Biochemist: A phenylalanine on the C-terminal helix of this bacterial orotate phosphoribosyltransferase sits in the middle of the site, and a 75-residue minibinder is modelled against it.

The target sequence is: MTTRPDHGALVRRLFEIGALRFGEFTLKSGITSPFYIDLRVVISHPDVLARIGALMAQAVSRCRADRIAGIPYAGLPVAVATSLAGNVPLIYPRREEKAYGTKKRIEGLYTPGEQVVVIDDIITDGASKFEAIQPLEEAGLVVKDLVILIDREQGGRERLAARGYTLHAVLTISQCLDELERAGLVPAGLAGTARAFVRATRFA

The starting binder is: GRPKTPEEKAMEAFGKAFERLAEKALKEPDEKKRREFARIIAEAISVLLANADLLSPDRVARLKELREELEKLFQ

Predicted complex (target, then binder):
Amino acid sequence: MTTRPDHGALVRRLFEIGALRFGEFTLKSGITSPFYIDLRVVISHPDVLARIGALMAQAVSRCRADRIAGIPYAGLPVAVATSLAGNVPLIYPRREEKAYGTKKRIEGLYTPGEQVVVIDDIITDGASKFEAIQPLEEAGLVVKDLVILIDREQGGRERLAARGYTLHAVLTISQCLDELERAGLVPAGLAGTARAFVRATRFA
Amino acid sequence: GRPKTPEEKAMEAFGKAFERLAEKALKEPDEKKRREFARIIAEAISVLLANADLLSPDRVARLKELREELEKLFQ
């Protein structure tokens, strides 16, 4: 699979701003990780955020979508950018239940029966996506497609497909590694090791 | 010695991650899954060891030991 020219430029820019990094990182859990993806930094770069929104809106336009649903919290900035770029209405499921009254967990306006594309920044094994989909479907919305900026190739596509959902990823981690190596931003030895790591962690 | 480069730091982090994956593979109870996992991790360690000059000697020694253990599982 060949990275498209406009996707390649995005990958290089994500690396430049520190959203994709290699090194020795201590995660919140205390585990050492050899690379780090932090898409939160994108919100401080309006040009990058707008570019992401445009690319994701193109993916949404190829789906049946009455509106999009962003996954809180990390997916919301990208979902807003996508909504603005594609002129598509946005809703989102709350992370917490309301303490009183109704069990409504969705912010924004919708009508039961409408078809919604789910928007998020990253997918790994896909398990957390079902938690976000559940309140949408319980509200009577139809979900078939997810549009996500980065697929880390950790089985999420297959897990979603097994449940009848289609993943549309703008980028895969393999495409990111290929572009960074091609552009001379990551040495071939490091890129090769990272690819082996992606394959190995999928079996974990 | 000089401070480690970002590449050297990343390679050490991969080494630690592969050691952890190797230990997990050795403990996998399903024989068929264990053999496949062991093959994949041993191959990944070989890729990493092709760049052994970017790793500490202790890391290299440990990875070689683990690869040898994994290789016994799938011959």

How do they meet?

Structural biologist: That residue is the target's F197, and F14, A17 and F18 on the binder's first helix gather around it. The same helix reaches the target's F22, E24, I31 and P34, while the second follows the target from T193 to A204. Every structure and change in binding here is predicted by computation, and none is measured.

Biochemist: Call the best design so far the reference. What do the binder substitutions K24->I and V47->L do?

Structural biologist: The variant comes out behind in the prediction. On the second helix, V47 grazes the target's G192, T193 and A196, whereas leucine settles against G192. Position 24 trades a faint contact with target A204 for one with I31. The binder's M11 and F14 lose contact with target T193 and F35 respectively, so the helices may sit less snugly.

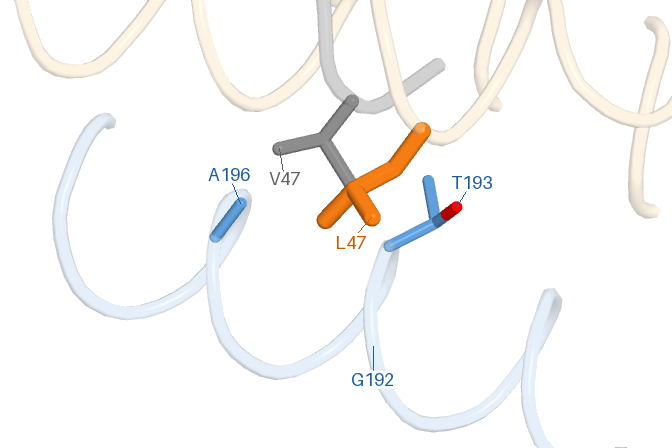
V47->L beside target G192, T193 and A196, with the old side chain gray, the new one orange and target residues blue. Dashes in these pictures mark polar contacts in a single prediction; a bond that most other predictions lack is treated as absent in the text.

Biochemist: What about M11->H with F18->W?

Structural biologist: The modelled interface deteriorates sharply. In the reference, M11 lies against target L190 and T193, and F18 against T193, A196 and F197. The variant has no reliable placement. Histidine may be too polar for that surface, or tryptophan too bulky.

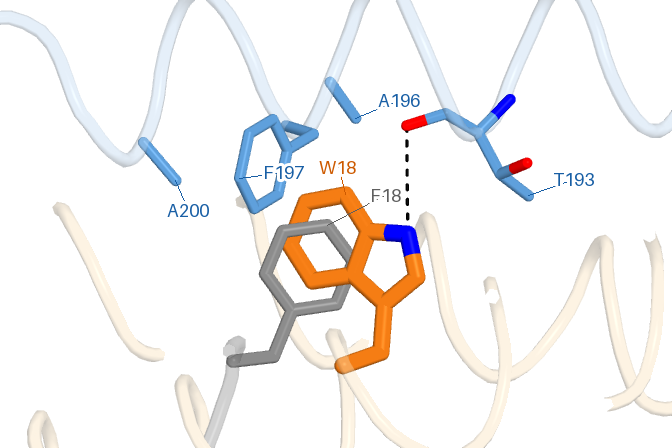
F18->W with target T193, A196, F197 and A200.

Biochemist: And K33->R with L54->Q?

Structural biologist: This pair comes out ahead in the prediction and becomes the reference. K33, on the second helix, only brushes target F203, while arginine hydrogen-bonds to its backbone. The guanidinium group's reach and hydrogen-bond donors plausibly help, although the binder's A10 loses contact with target L190. Loop position 54 makes no lasting target contact either way, but its contribution cannot be separated out.

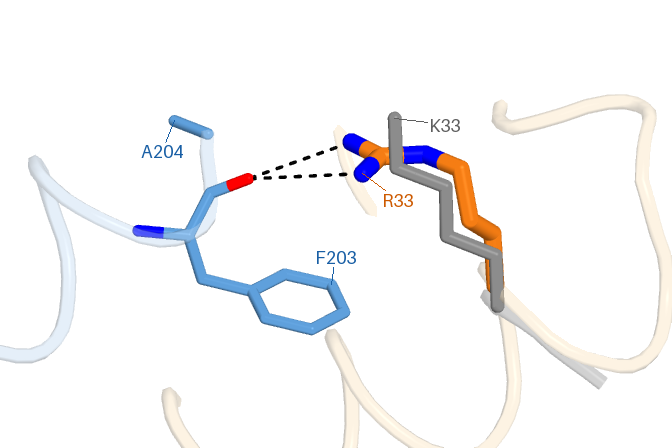
K33->R near target F203 and A204.

Biochemist: How do A10->V and R20->Q fare?

Structural biologist: They come out behind in the prediction. On the first helix, A10 touches target F22 and G23, and valine touches F22 and L190. R20 skims target I31 and T32, whereas glutamine hydrogen-bonds to T32, including its backbone. The binder's L21 gains packing on target I31 and F197, while its N51 loses target G189. These mostly favorable-looking contacts don't explain the result.

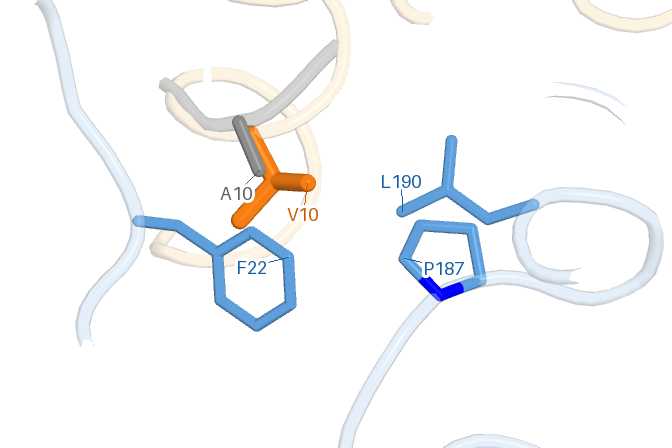
A10->V with target F22, P187 and L190, the old binder laid onto the new pose.

Biochemist: What happens with F14->V and F18->T?

Structural biologist: The variant falls far behind in the prediction. In the reference, the ring of F14 nestles among target F22, P34, F35, L190, T193, A194 and F197, bridging the two stretches of the site, with F18 alongside. Short, branched side chains probably cannot fill that space, and the variant finds no convincing position.

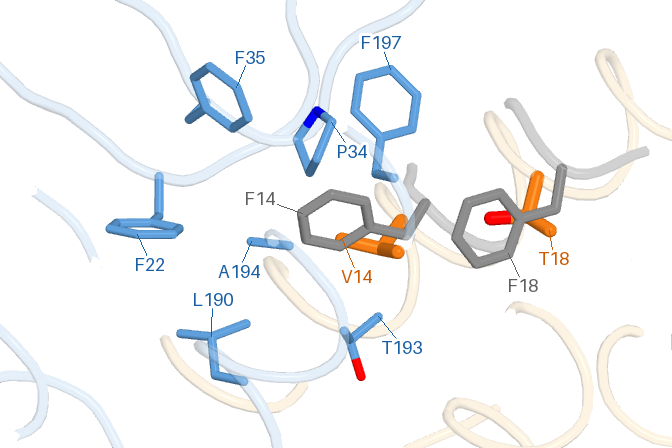
F14->V and F18->T amid target F22, P34, L190, T193 and F197.

Biochemist: And A17->Y together with F18->K?

Structural biologist: The modelled interface deteriorates badly, leaving no trustworthy arrangement. Both original residues rest on target F197. Tyrosine may crowd a space that suits alanine, and lysine would bring a charge onto a largely nonpolar patch.

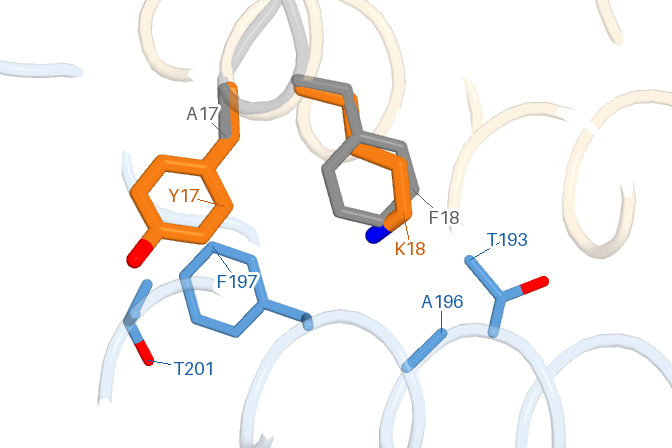
F18->K and A17->Y with target T193, A196, F197 and T201, the variant laid onto the earlier design's pose.

Biochemist: What of P6->F, A13->P, L21->D and E36->S?

Structural biologist: Together they come out far behind in the prediction. In the reference, P6 lightly touches target F22 and G23, A13 meets E24 and P34, L21 meets A200, and E36 leans on F203. The variant's position is uncertain. Proline inside the first helix is one suspect, since it interrupts backbone hydrogen bonding, and aspartate in place of a packing leucine is another.

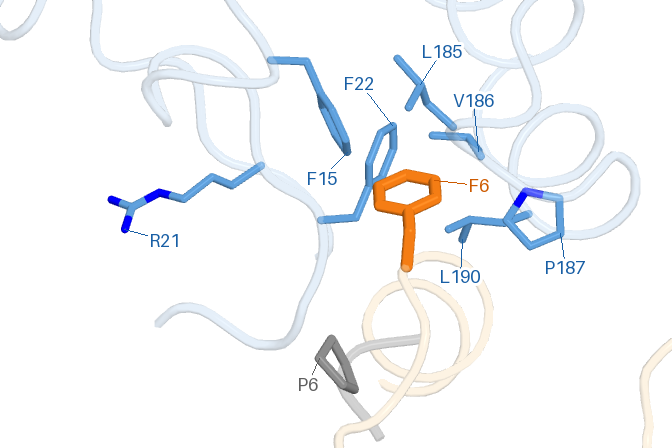
P6->F with target F15, R21, F22 and P187, the variant laid onto the earlier design's pose.

Biochemist: How about P6->Q, E7->K, L21->E and L48->F?

Structural biologist: The modelled interface deteriorates greatly, and the binder cannot be placed with confidence. Beyond the marginal P6, these substitutions alter E7 against target P187, L21 against A200 and L48 against T193. A reversed charge, a new charge or the added ring could each be responsible.

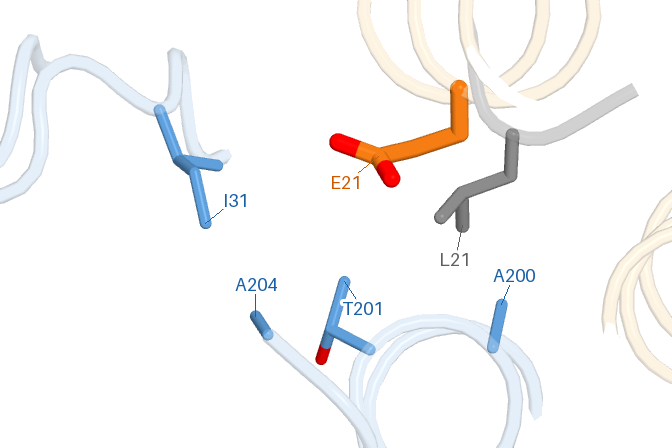
L21->E near target I31, A200, T201 and A204.

Biochemist: What do K4->P, R20->Q, L26->F and I41->V give?

Structural biologist: The modelled interface improves, and all four enter the reference. Where R20 hardly reaches the target strand, glutamine lies against I31 and hydrogen-bonds to the backbone and side chain of T32. An amide both donates and accepts hydrogen bonds, which suits such a partner. The binder's K16 and A17 also gain packing on T32.

Positions 4 and 26 make no steady target contact, and valine at 41 gives up isoleucine's contact with target A200. The binder's E7 loses target P187, and its F18 and V47 lose A196. Glutamine is a tempting explanation, but it came out behind alongside A10->V, so its benefit may depend on its company.

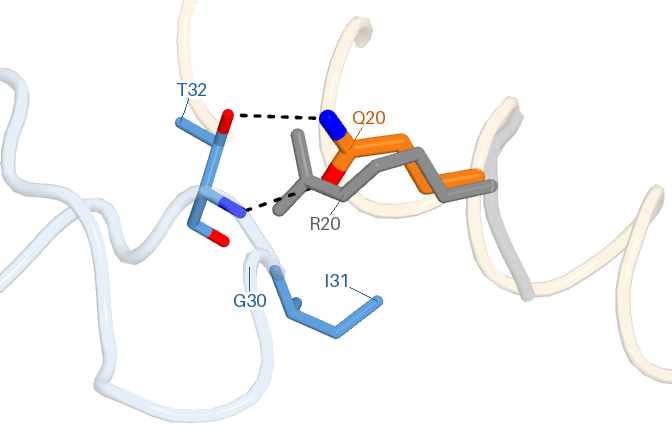
R20->Q beside target G30, I31 and T32.

Biochemist: And A10->G with A44->N?

Structural biologist: That variant lands far behind in the prediction, with no dependable placement. In the reference, A10 sits on target F22 and G23, and A44 on target A196. Glycine removes a methyl group and tends to loosen helices, while asparagine may be too large and polar where the second helix approaches the target.

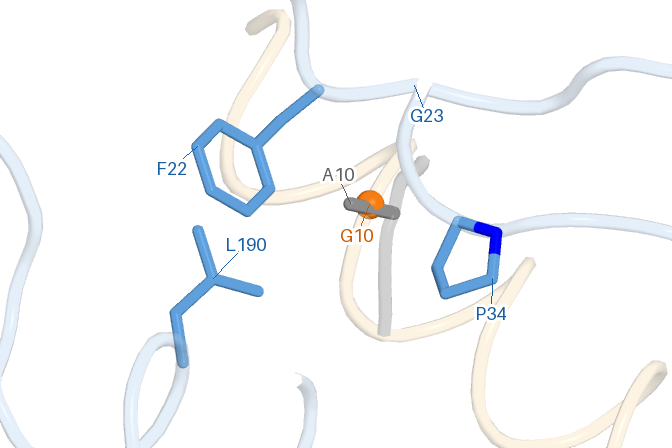
A10->G with target F22, G23, P34 and L190.

Biochemist: What follows from A13->E, F14->W, L48->A and N51->Q?

Structural biologist: The modelled interface deteriorates severely. No clear bound arrangement emerges, so the reasons are inferences. Glutamate at 13 would sit by the like-charged target E24, tryptophan may overfill the space F14 occupies between target P34 and the helix, and alanine may not reach target T193 as L48 does. N51 has only glancing contact with target G189 and T193 to lose.

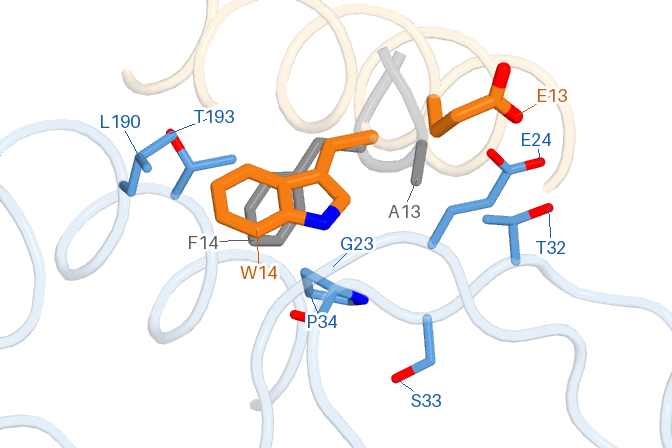
F14->W and A13->E with target E24, P34, L190 and T193.

Biochemist: How does A10->V do with N51->Q?

Structural biologist: It comes out ahead in the prediction, and both substitutions join the reference. Valine keeps alanine's contact with target F22 and exchanges G23 for L190, a good match for a nonpolar side chain. On the second helix, the longer glutamine rests on target G189, which asparagine only grazed. The binder's E7 regains target P187, F18 regains A196, and Q20 adds packing on T32. Both substitutions also occur in variants that fell behind, so neither earns the credit alone.

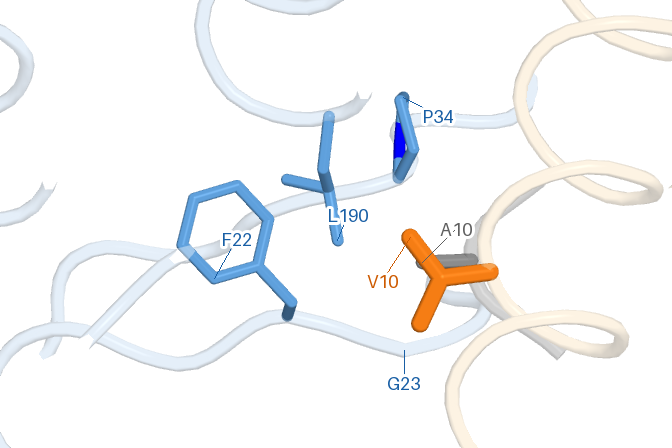
A10->V among target F22, G23, P34 and L190.

Biochemist: What about F18->Y and E43->D?

Structural biologist: Here the modelled interface deteriorates. Tyrosine keeps the ring against target T193 and F197 and hydrogen-bonds to their backbone, but no longer packs against A196. Those bonds may not repay the cost of taking a hydroxyl out of water. Position 43 stays clear of the target, although aspartate favors helices less than glutamate and could also contribute.

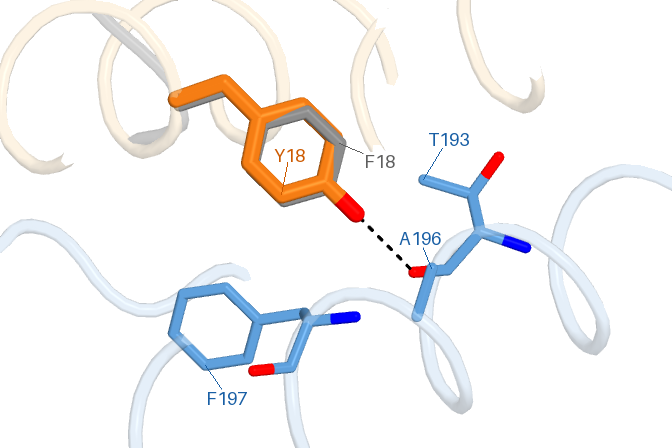
F18->Y beside target T193, A196 and F197.

Biochemist: And F14->H with A44->I?

Structural biologist: The prediction puts this variant far behind, without a settled position on the target. Histidine is smaller and more polar than phenylalanine, probably a poor match for target P34, L190 and F197. Isoleucine may also wedge the helices apart where A44 meets target A196.

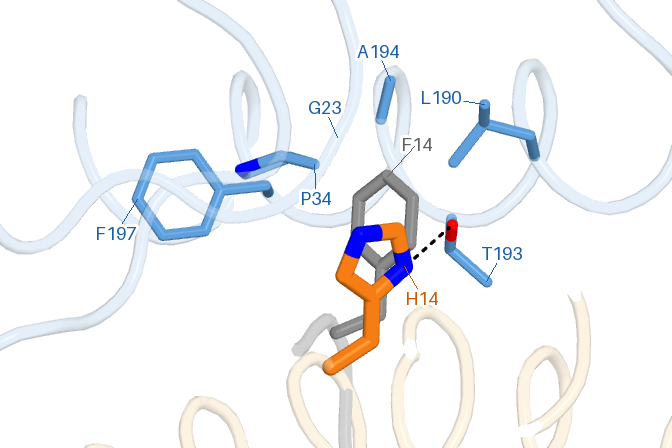
F14->H amid target P34, L190, T193, A194 and F197.

Biochemist: What do E7->D, A13->Y, F18->L and L21->Y do?

Structural biologist: They come out far behind in the prediction. Tyrosine at 13 adds target G23 to E24 and P34. Tyrosine at 21 keeps leucine's contacts with target F197, A200 and T201, adds I31 and A204, and hydrogen-bonds to T201. The binder's F14 also gains target F22 and F35.

However, leucine at 18 loses target T193 and A196 and scarcely reaches F197, aspartate at 7 only brushes target P187 and L190, and the binder's A17 and Q20 stop packing against target T32. The added contacts apparently cannot make up for these losses.

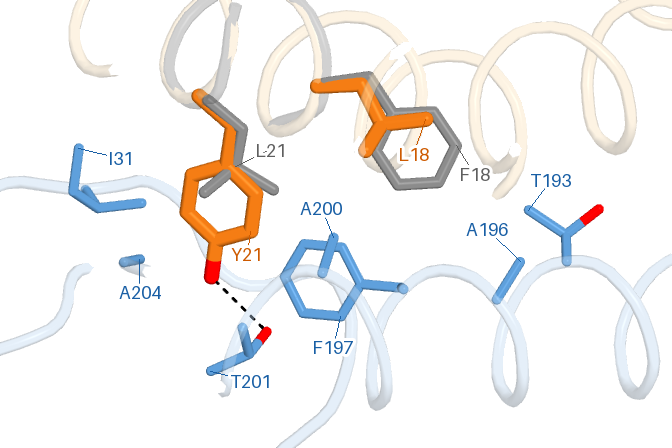
L21->Y and F18->L with target I31, T193, F197, T201 and A204.

Biochemist: Which design is best overall?

Structural biologist: The one carrying K4->P, A10->V, R20->Q, L26->F, K33->R, I41->V, N51->Q and L54->Q. It comes out far ahead of the start in the prediction, and its interface is modelled with confidence.

Its sequence is: GRPPTPEEKVMEAFGKAFEQLAEKAFKEPDEKRRREFARIVAEAISVLLAQADQLSPDRVARLKELREELEKLFQ

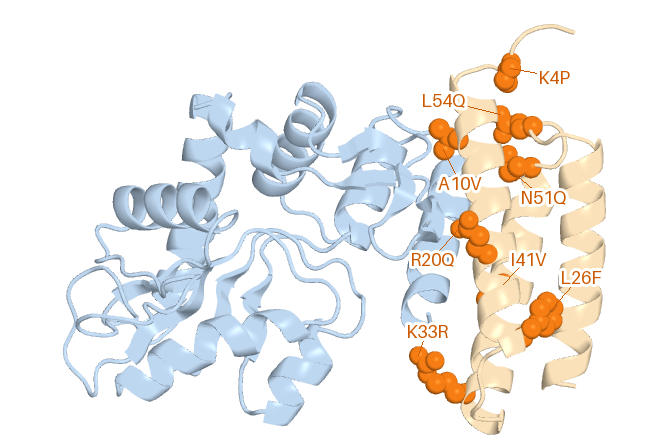
The whole final complex, with the target pale blue, the binder pale orange and side chains that differ from the start as orange spheres.

Biochemist: So what does this target want from a binder?

Structural biologist: The predictions favor a nonpolar center, with the binder's F14 between target P34, L190 and F197, and its F18 against T193, A196 and F197. Every variant replacing either ring falls behind, though always with other substitutions present. Around them, the favored design keeps small alanines at 13, 17 and 44, and larger nonpolar side chains at 10, 11, 21 and 48, while its F37 and I40 cover target F203.

At the edges, the predictions favor polar side chains with suitable reach, at least in these combinations: Q20 bonding to target T32, R33 to the backbone of target F203, K16 pairing with target E24, and Q51 resting on target G189. They argue against resizing the central rings or making them polar, adding charge at 18 or 21, enlarging the close-packed alanines, and putting proline or glycine into the first helix's contact face.